# Nanobody mutations against bacterial E2 family protein E

Target, E2 family protein E: MEYLNAKAPGHQVTTEGGVICVLVPSYPLPKGFDREDCDLLVRLAPGYPDVPPDMWWFDPPVRRIDGVVIPATESREGHLGRQWQRWSRHFTAGQWRSGIDSLQSYFALIRNELLKAAPGAS

Starting nanobody, numbered sequentially along the chain: QLQLVESGGGLVQAGGSLRLSCTASGSYYSMGWFRQGPGKEREFVAVIFDDSGLIYYVDSVKGRFTISRDNAKNTLYLQMNSLKSEDTAVYYCAAEDKYDRRRLYWGKGTRVTVSS

Predicted complex (target, then binder):
């Protein structure tokens, strides 16, 4: 939790259905989206960190400012009594390294995917 | 309500092998194994995700345990080879519901005892 206290000093941790939910309020978005910030939800599976986190969620939904559809963000899911935009991104074999990767590396992955999804990133 | 029924536990000598089975009553998003040794907290062992087929193991069992499944029987197997005394535990099957991943289901457990 030291990472979350340093990088996301408003984060909230709760449990829903045996899953640890990490909520980062007002998570800052890079340029090119229709918002400057958004609440971010990450869910830690039983067996984390041997089992990677899977997908992440925003509320309100994040869209590109130019109107181009971001792939695999069409789904909405209920978590913690709220409705969230799901970003369906999954690891492939060997990508998550037990004993090395952590929530810190997962947040770095999320940031990188946002940068890739933004229009005109250079 | 997803039901999970384990079988295959028993007494085995160190270096030996044992295969656990878990049959699920319905669809799952993921299915896997946890274990609880004497005086220890429950720990993750292995999991398979239904769609991707990706499999993850705790480091202490890598190379010795293999997860597999028979989809026609909706059954997950844990092949346990080169068993050690520290593998002694009650092994629990667990699954995430296919359609409501907020729901995690547990079997009753099957005991594995590894004697030296």
């Amino acid at each position: 939790m030291e990472y979350l206290n340093a990088k996301a000093p408003g984060h909230q941790v709760t449990t829903e259905g045996g899953v640890i939910c990490v909520l980062v309020p007002s998570y800052p978005l890079p340029k090119g989206f229709d918002r400057e910030d958004c609440d971010l939800l990450v869910r830690l599976a039983p067996g984390y960190p041997d089992v990677p986190p899977d997908m992440w969620w925003f509320d309100p939904p994040v869209r590109r400012i130019d109107g181009v559809v971001i792939p695999a963000t069409e789904s909405r899911e209920g978590h913690l009594g709220r409705q969230w935009q799901r970003w369906s991104r999954h690891f492939t074999a060997g990508q998550w390294r037990s004993g090395i990767d952590s929530l810190q590396s997962y947040f770095a992955l999320i940031r990188n995917e946002l940068l890739k999804a933004a229009p005109g990133a250079s | 309500q997803l039901q999970l029924v384990e079988s295959g536990g028993g007494l085995v000598q160190a270096g030996g092998s044992l295969r656990l089975s878990c049959t699920a009553s319905g669809s799952y998003y993921s299915m896997g194994w946890f274990r609880q040794g004497p005086g220890k907290e429950r720990e993750f062992v292995a999991v398979i995700f239904d769609d991707s087929g990706l499999i993850y193991y705790v480091d202490s069992v890598k190379g010795r345990f293999t997860i597999s499944r028979d989809n026609a029987k909706n059954t997950l197997y844990l092949q346990m080879n080169s068993l050690k005394s520290e593998d002694t535990a009650v092994y629990y099957c667990a699954a995430e519901d296919k359609y409501d991943r907020r729901r995690l289901y547990w079997g009753k457990g099957t005991r594995v005892t590894v004697s030296s």

All structures and binding effects described here are computed, not measured.

## Step 1: R102G

R102G underperforms the starting sequence in silico and is dropped. The binder's R102 rests against target E16 and hydrogen bonds to the backbone of target G78. Glycine has no side chain to reach either partner, which may explain why the variant cannot be placed reliably on the target.

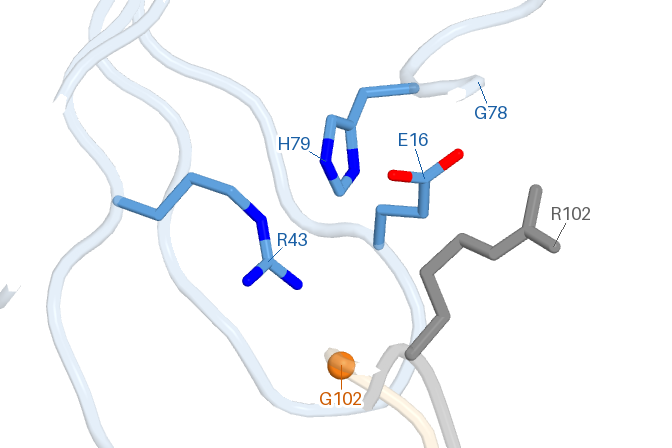
R102G near target E16, R43, G78 and H79, with the old side chain in gray, the new residue in orange and target residues in blue. In every panel, a dashed line is a polar contact in that particular model; the text counts only contacts that most of the models share.

## Step 2: Y29H/I55A

Y29H/I55A is predicted to weaken binding, so the starting design remains the parent sequence. Binder Y29 hydrogen bonds to target D54, while binder I55 has no stable target contact. The variant's binding geometry is uncertain. The shorter histidine may miss D54, or alanine may support the nanobody's fold less well.

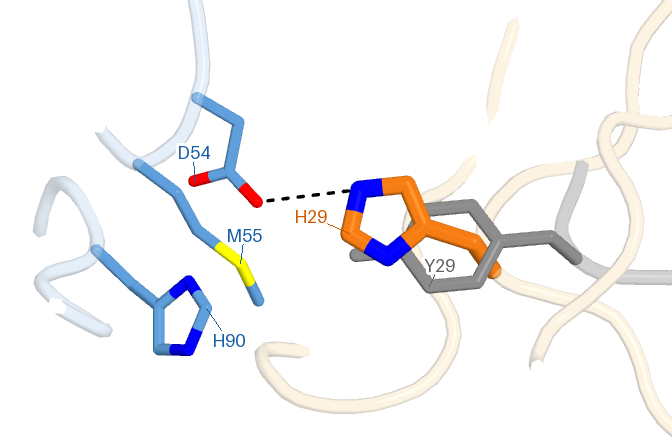
Y29H near target D54, M55 and H90.

## Step 3: Y56M

With Y56M, predicted binding is sharply reduced, and the mutation is set aside. The binder's Y56 lies against P52 in a target loop, but the methionine variant finds no dependable placement. Aromatic rings pair well with proline, and a flexible methionine probably cannot reproduce that flat surface.

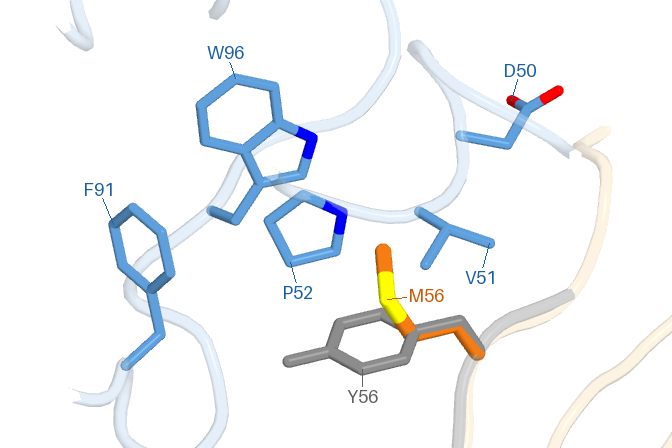
Y56M laid onto the parent pose, near target D50, V51, P52, F91 and W96.

## Step 4: L104T

L104T is predicted to be very damaging and is not kept. Binder L104 only grazes target G17 and P46, and the variant's position on the target is unresolved. Such light contacts do not explain so large a loss.

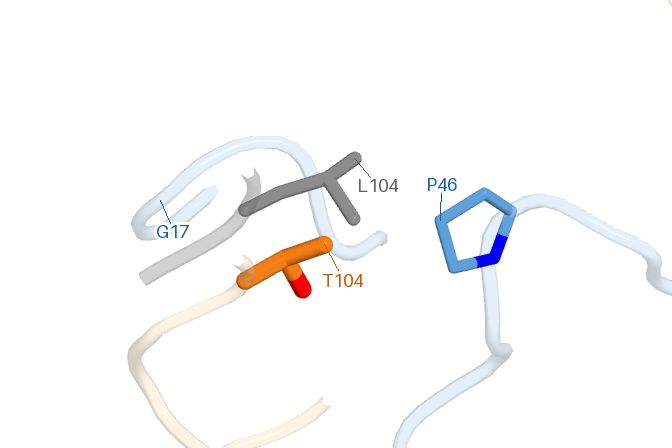
L104T beside target G17 and P46.

## Step 5: L104A

L104A is predicted to be harmful, though less so than threonine, and the parent sequence keeps L104. Alanine shortens the side chain that brushes target G17 and P46, and again no reliable complex emerges. Since the smaller replacement costs less, threonine's polarity or its branching next to the backbone may carry a penalty beyond lost bulk.

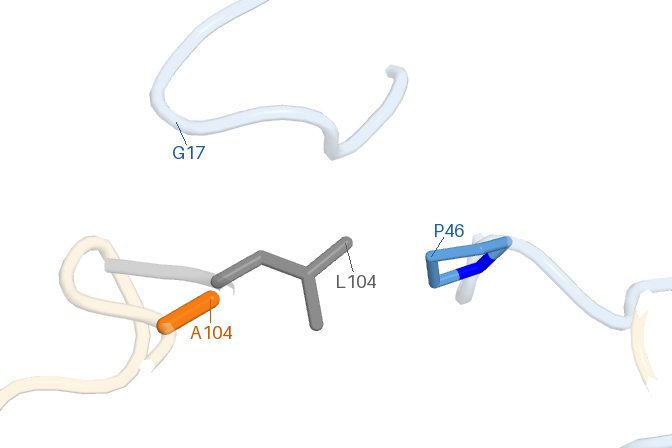
L104A beside target G17 and P46.

## Step 6: F49G

F49G underperforms by a wide margin in silico and is discarded. The binder's F49 ring covers target V51, and without it the binding mode is undefined. Glycine probably leaves a gap at this hydrophobic contact and may also loosen the binder's backbone.

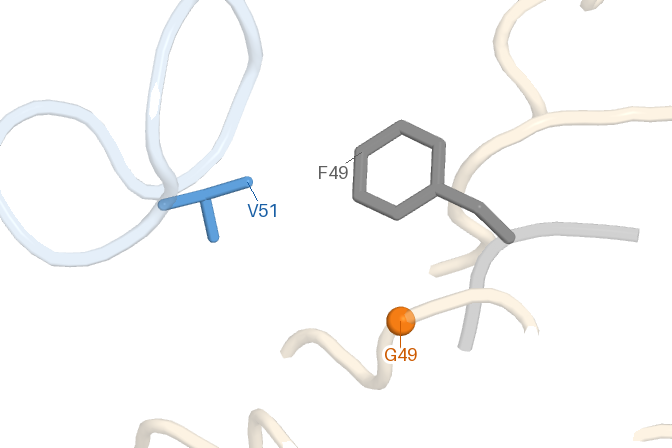
F49G next to target V51.

## Step 7: L54F/R101F

L54F/R101F is predicted to weaken binding greatly, and neither mutation is retained. In the parent sequence, L54 touches target T92 and A93, while R101 forms a salt bridge with target D54 despite lying near the positive target R43. The variant has no well-defined placement. Losing the salt bridge or having to fit either rigid ring could be responsible.

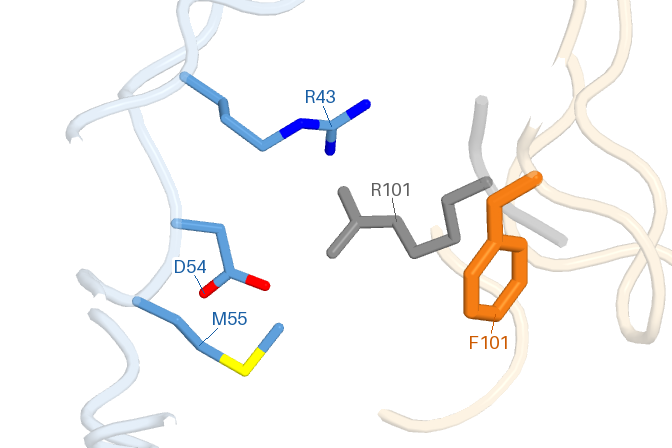
R101F laid onto the parent pose, near target R43, D54 and M55.

## Step 8: R101T

R101T alone is predicted to be very harmful, leaving the parent sequence as it is. Threonine removes the positive charge near target R43 but also gives up the salt bridge to target D54, and the complex becomes uncertain. In this background, relieving the repulsion apparently does not make up for what arginine provides.

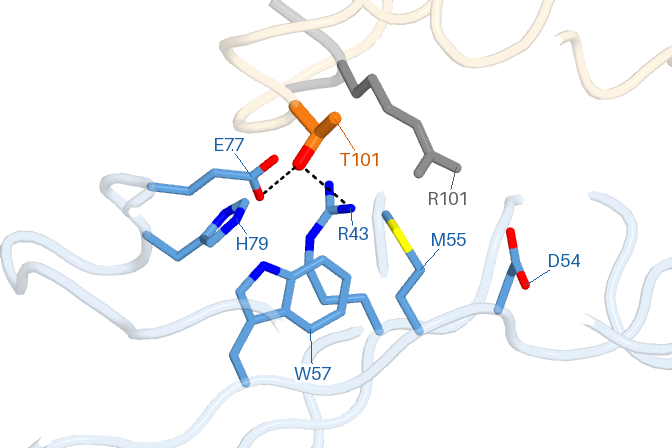
R101T among target R43, D54, M55, W57, E77 and H79.

## Step 9: L54N/R101G

L54N/R101G far outperforms the parent sequence in silico and takes its place. Binder position 54 trades its contact with target T92 and A93 for a hydrogen bond to the backbone of target F91. At binder position 101, both the salt bridge to target D54 and the repulsion from target R43 disappear, and glycine only skims target R43, G78 and H79.

The nanobody also shifts. Its Y29, F49 and S52 gain contacts with target M55, D54 and H90, respectively. Binder D59 is no longer close to the like-charged target D50, and binder R102 loses its hydrogen bond to target G78. Glycine may allow a fit that threonine and phenylalanine obstruct, but neither mutation is tested alone, so the credit belongs to the pair.

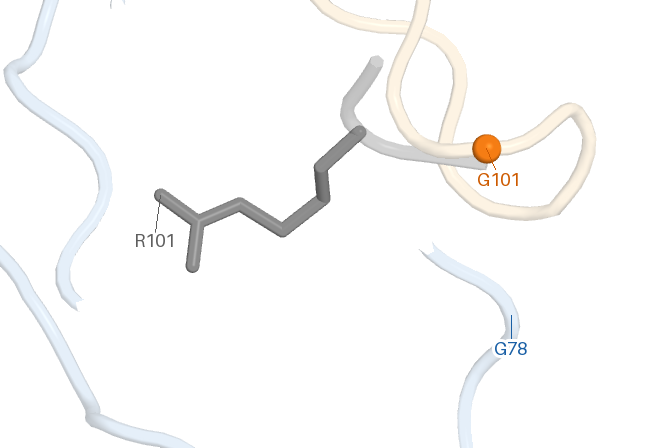
R101G near target G78, with the old binder laid onto the new pose.

## Step 10: D51S/L104A

D51S/L104A greatly reduces predicted binding relative to the new parent sequence and is rejected. Binder L104 now sits against target G18 and P46 and makes a backbone-to-backbone hydrogen bond with target G17, whereas binder D51 lightly touches target M55 and H90. The variant adopts a different pose in which neither new residue holds a contact. Leucine's packing may keep the backbones aligned, although D51S could share in the loss.

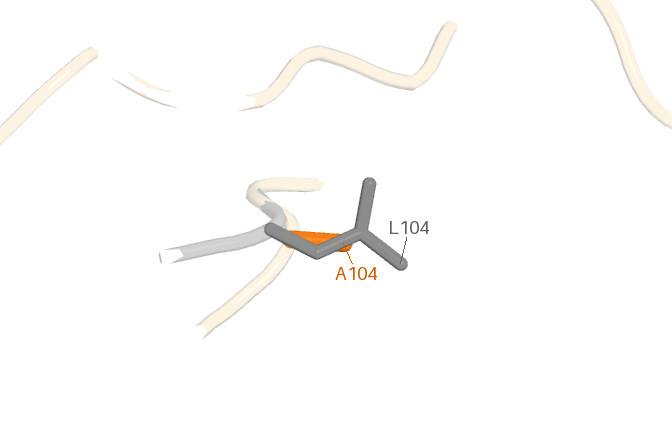
L104A with the old binder laid onto the new pose and no target residue close enough to be drawn.

## Step 11: Y29S/R103D

Y29S/R103D is predicted to be tolerated, with no clear gain, and is not carried forward. Serine gives up binder Y29's hydrogen bond to target D54 and its packing with D54 and M55. Binder position 103 touches target G17 with either charge, suggesting that charge matters little to that contact. Elsewhere, binder R102 gains packing against target E77, and binder Y56 loses contact with target V51. Either Y29 is dispensable here or the changes offset one another.

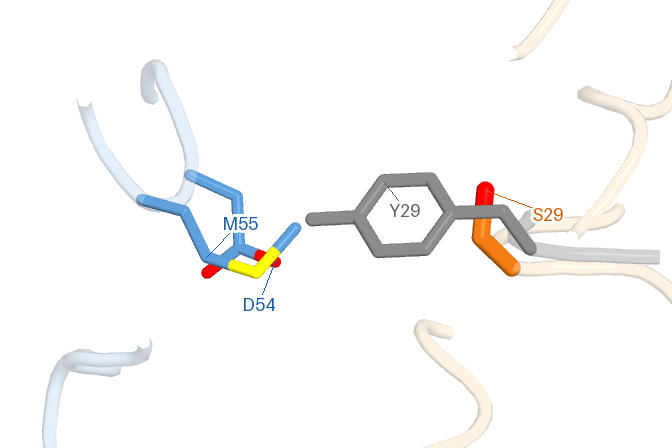
Y29S near target D54 and M55.

## Step 12: S52D

S52D is predicted to be highly damaging, so serine stays. Binder S52 fits against target H90, while the aspartate variant has no clear binding geometry. The site may lack room for a larger side chain, or enough water to solvate a carboxylate next to the binder's own D50 and D51.

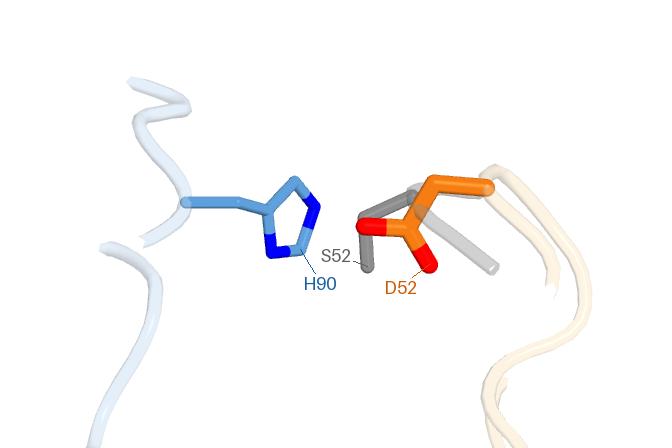
S52D beside target H90.

## Step 13: Y56D/R102G

Y56D/R102G underperforms severely in silico and is dropped. In the parent sequence, Y56 covers target V51 and P52. Binder R102 lies along target R43, hydrogen bonds to it through its own backbone and forms a salt bridge with target E77, despite the positive charges of target R43 and R86 nearby.

The variant cannot be positioned reliably. It probably suffers both from placing a charge on a nonpolar patch and from losing arginine's reach. Steps 1 and 3 suggest that both positions matter, although they precede the shift in pose.

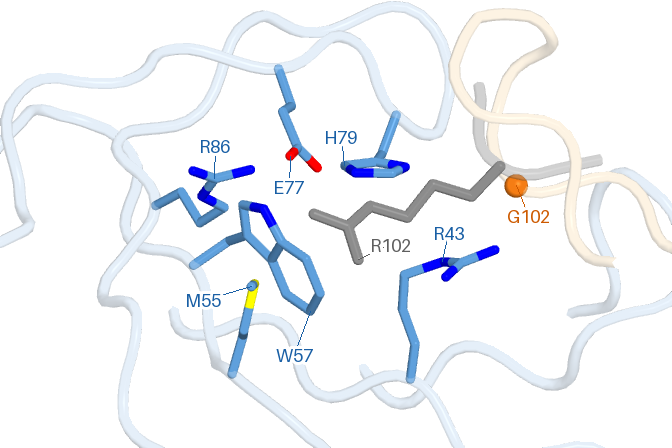
R102G laid onto the parent pose, among target R43, M55, W57, E77, H79 and R86.

## Step 14: N54W

Predicted binding is much reduced by N54W, and the parent sequence retains asparagine. The compact binder N54 hydrogen bonds to the backbone of target F91, whereas the tryptophan variant yields no trustworthy complex. An indole is probably too bulky to approach this loop with the same hydrogen-bonding geometry.

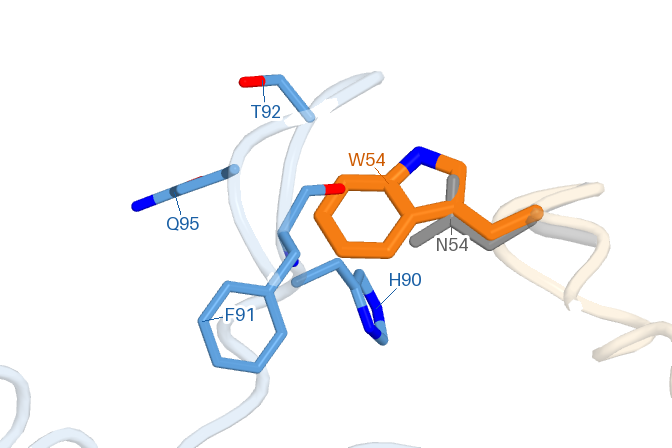
N54W laid onto the parent pose, near target H90, F91, T92 and Q95.

## Step 15: S30Y

S30Y is predicted to strengthen binding and joins L54N/R101G in the parent sequence. Binder S30 has no lasting target contact, but tyrosine reaches target A45 and P46. Binder W106 also gains contact with P46, while binder Y56 loses its contact with target V51. The benefit plausibly comes from covering more of this nonpolar loop with aromatic rings.

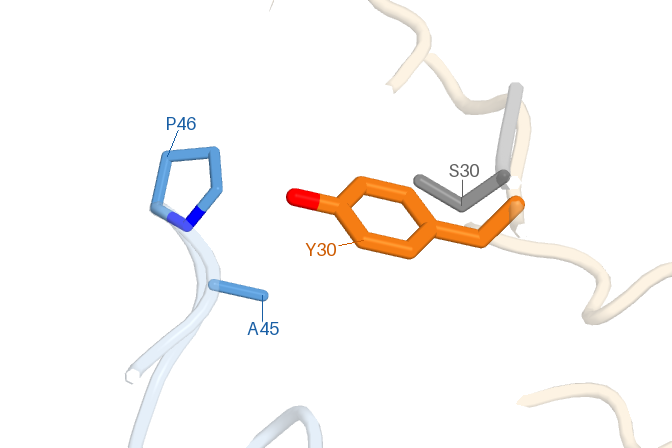
S30Y beside target A45 and P46.

## Step 16: Y29F

Y29F leaves predicted binding essentially unchanged and is not adopted. In the current parent sequence, Y29 leans on target M55 and hydrogen bonds to target R86. Phenylalanine keeps the M55 contact without the hydrogen bond, so the hydroxyl appears to add little, perhaps because water is an equally good partner for it.

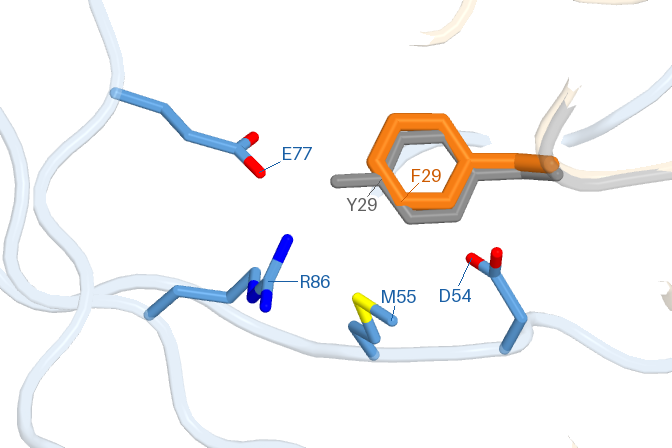
Y29F near target D54, M55, E77 and R86.

## Step 17: V47F

V47F is predicted to be harmless but offers no clear advantage, so valine stays. Binder V47 touches target V51, and phenylalanine preserves that contact while extending to target A45. There seems to be room for a ring, though the contacts do not explain why the added packing brings no gain.

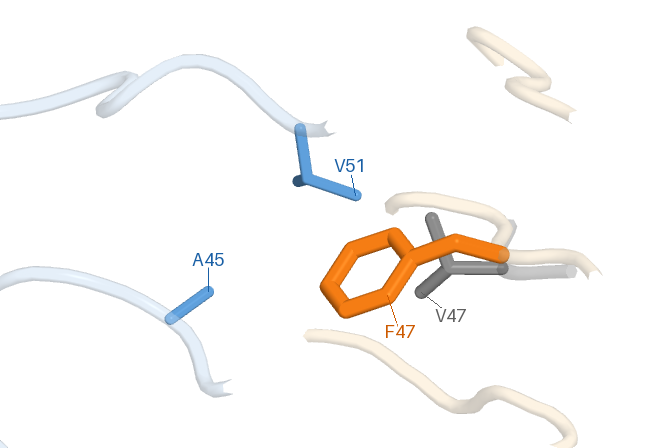
V47F beside target A45 and V51.

## The resulting design and the target's preferences

The best design overall carries S30Y/L54N/R101G. It far outperforms the starting sequence in silico, and its interface is predicted with confidence.

Final sequence: QLQLVESGGGLVQAGGSLRLSCTASGSYYYMGWFRQGPGKEREFVAVIFDDSGNIYYVDSVKGRFTISRDNAKNTLYLQMNSLKSEDTAVYYCAAEDKYDGRRLYWGKGTRVTVSS

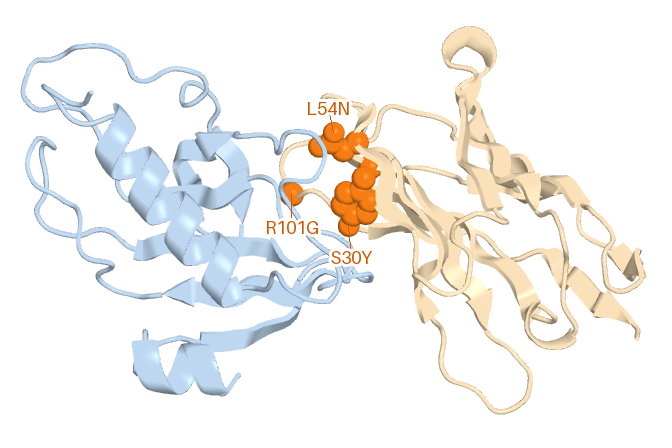
The whole final complex, with the target in pale blue, the binder in pale orange and the side chains that differ from the start as orange spheres.

The predictions favor hydrophobic, mostly aromatic coverage of the target loop from A45 to P52. Binder Y30, F34, L104 and W106 gather around target P46, binder F44, V47 and F49 meet target V51, and binder Y56 contacts target P52 and W96. Single mutations support tyrosine at 30 and, in the starting pose, phenylalanine at 49, tyrosine at 56 and leucine at 104. The roles of F34, F44 and W106 rest on modelled contacts only.

Around that patch, the models favor polar contacts from binder N54 to the target F91 backbone, from the binder L104 backbone to target G17, and from binder E96, which is never varied, to target R43 through a salt bridge. Arginine at binder position 102 spans target W57, E77 and H79 while its backbone hydrogen bonds to R43. Asparagine at 54 and glycine at 101 are best kept together, along with a small, neutral serine at 52 against target H90.

Binder positions 29 and 47 offer some freedom in the shifted pose, as does 103 when changed together with 29. The predictions argue against aspartate at 52, a bulky ring at 54, and stripping down the large side chains at 49, 56, 102 and 104.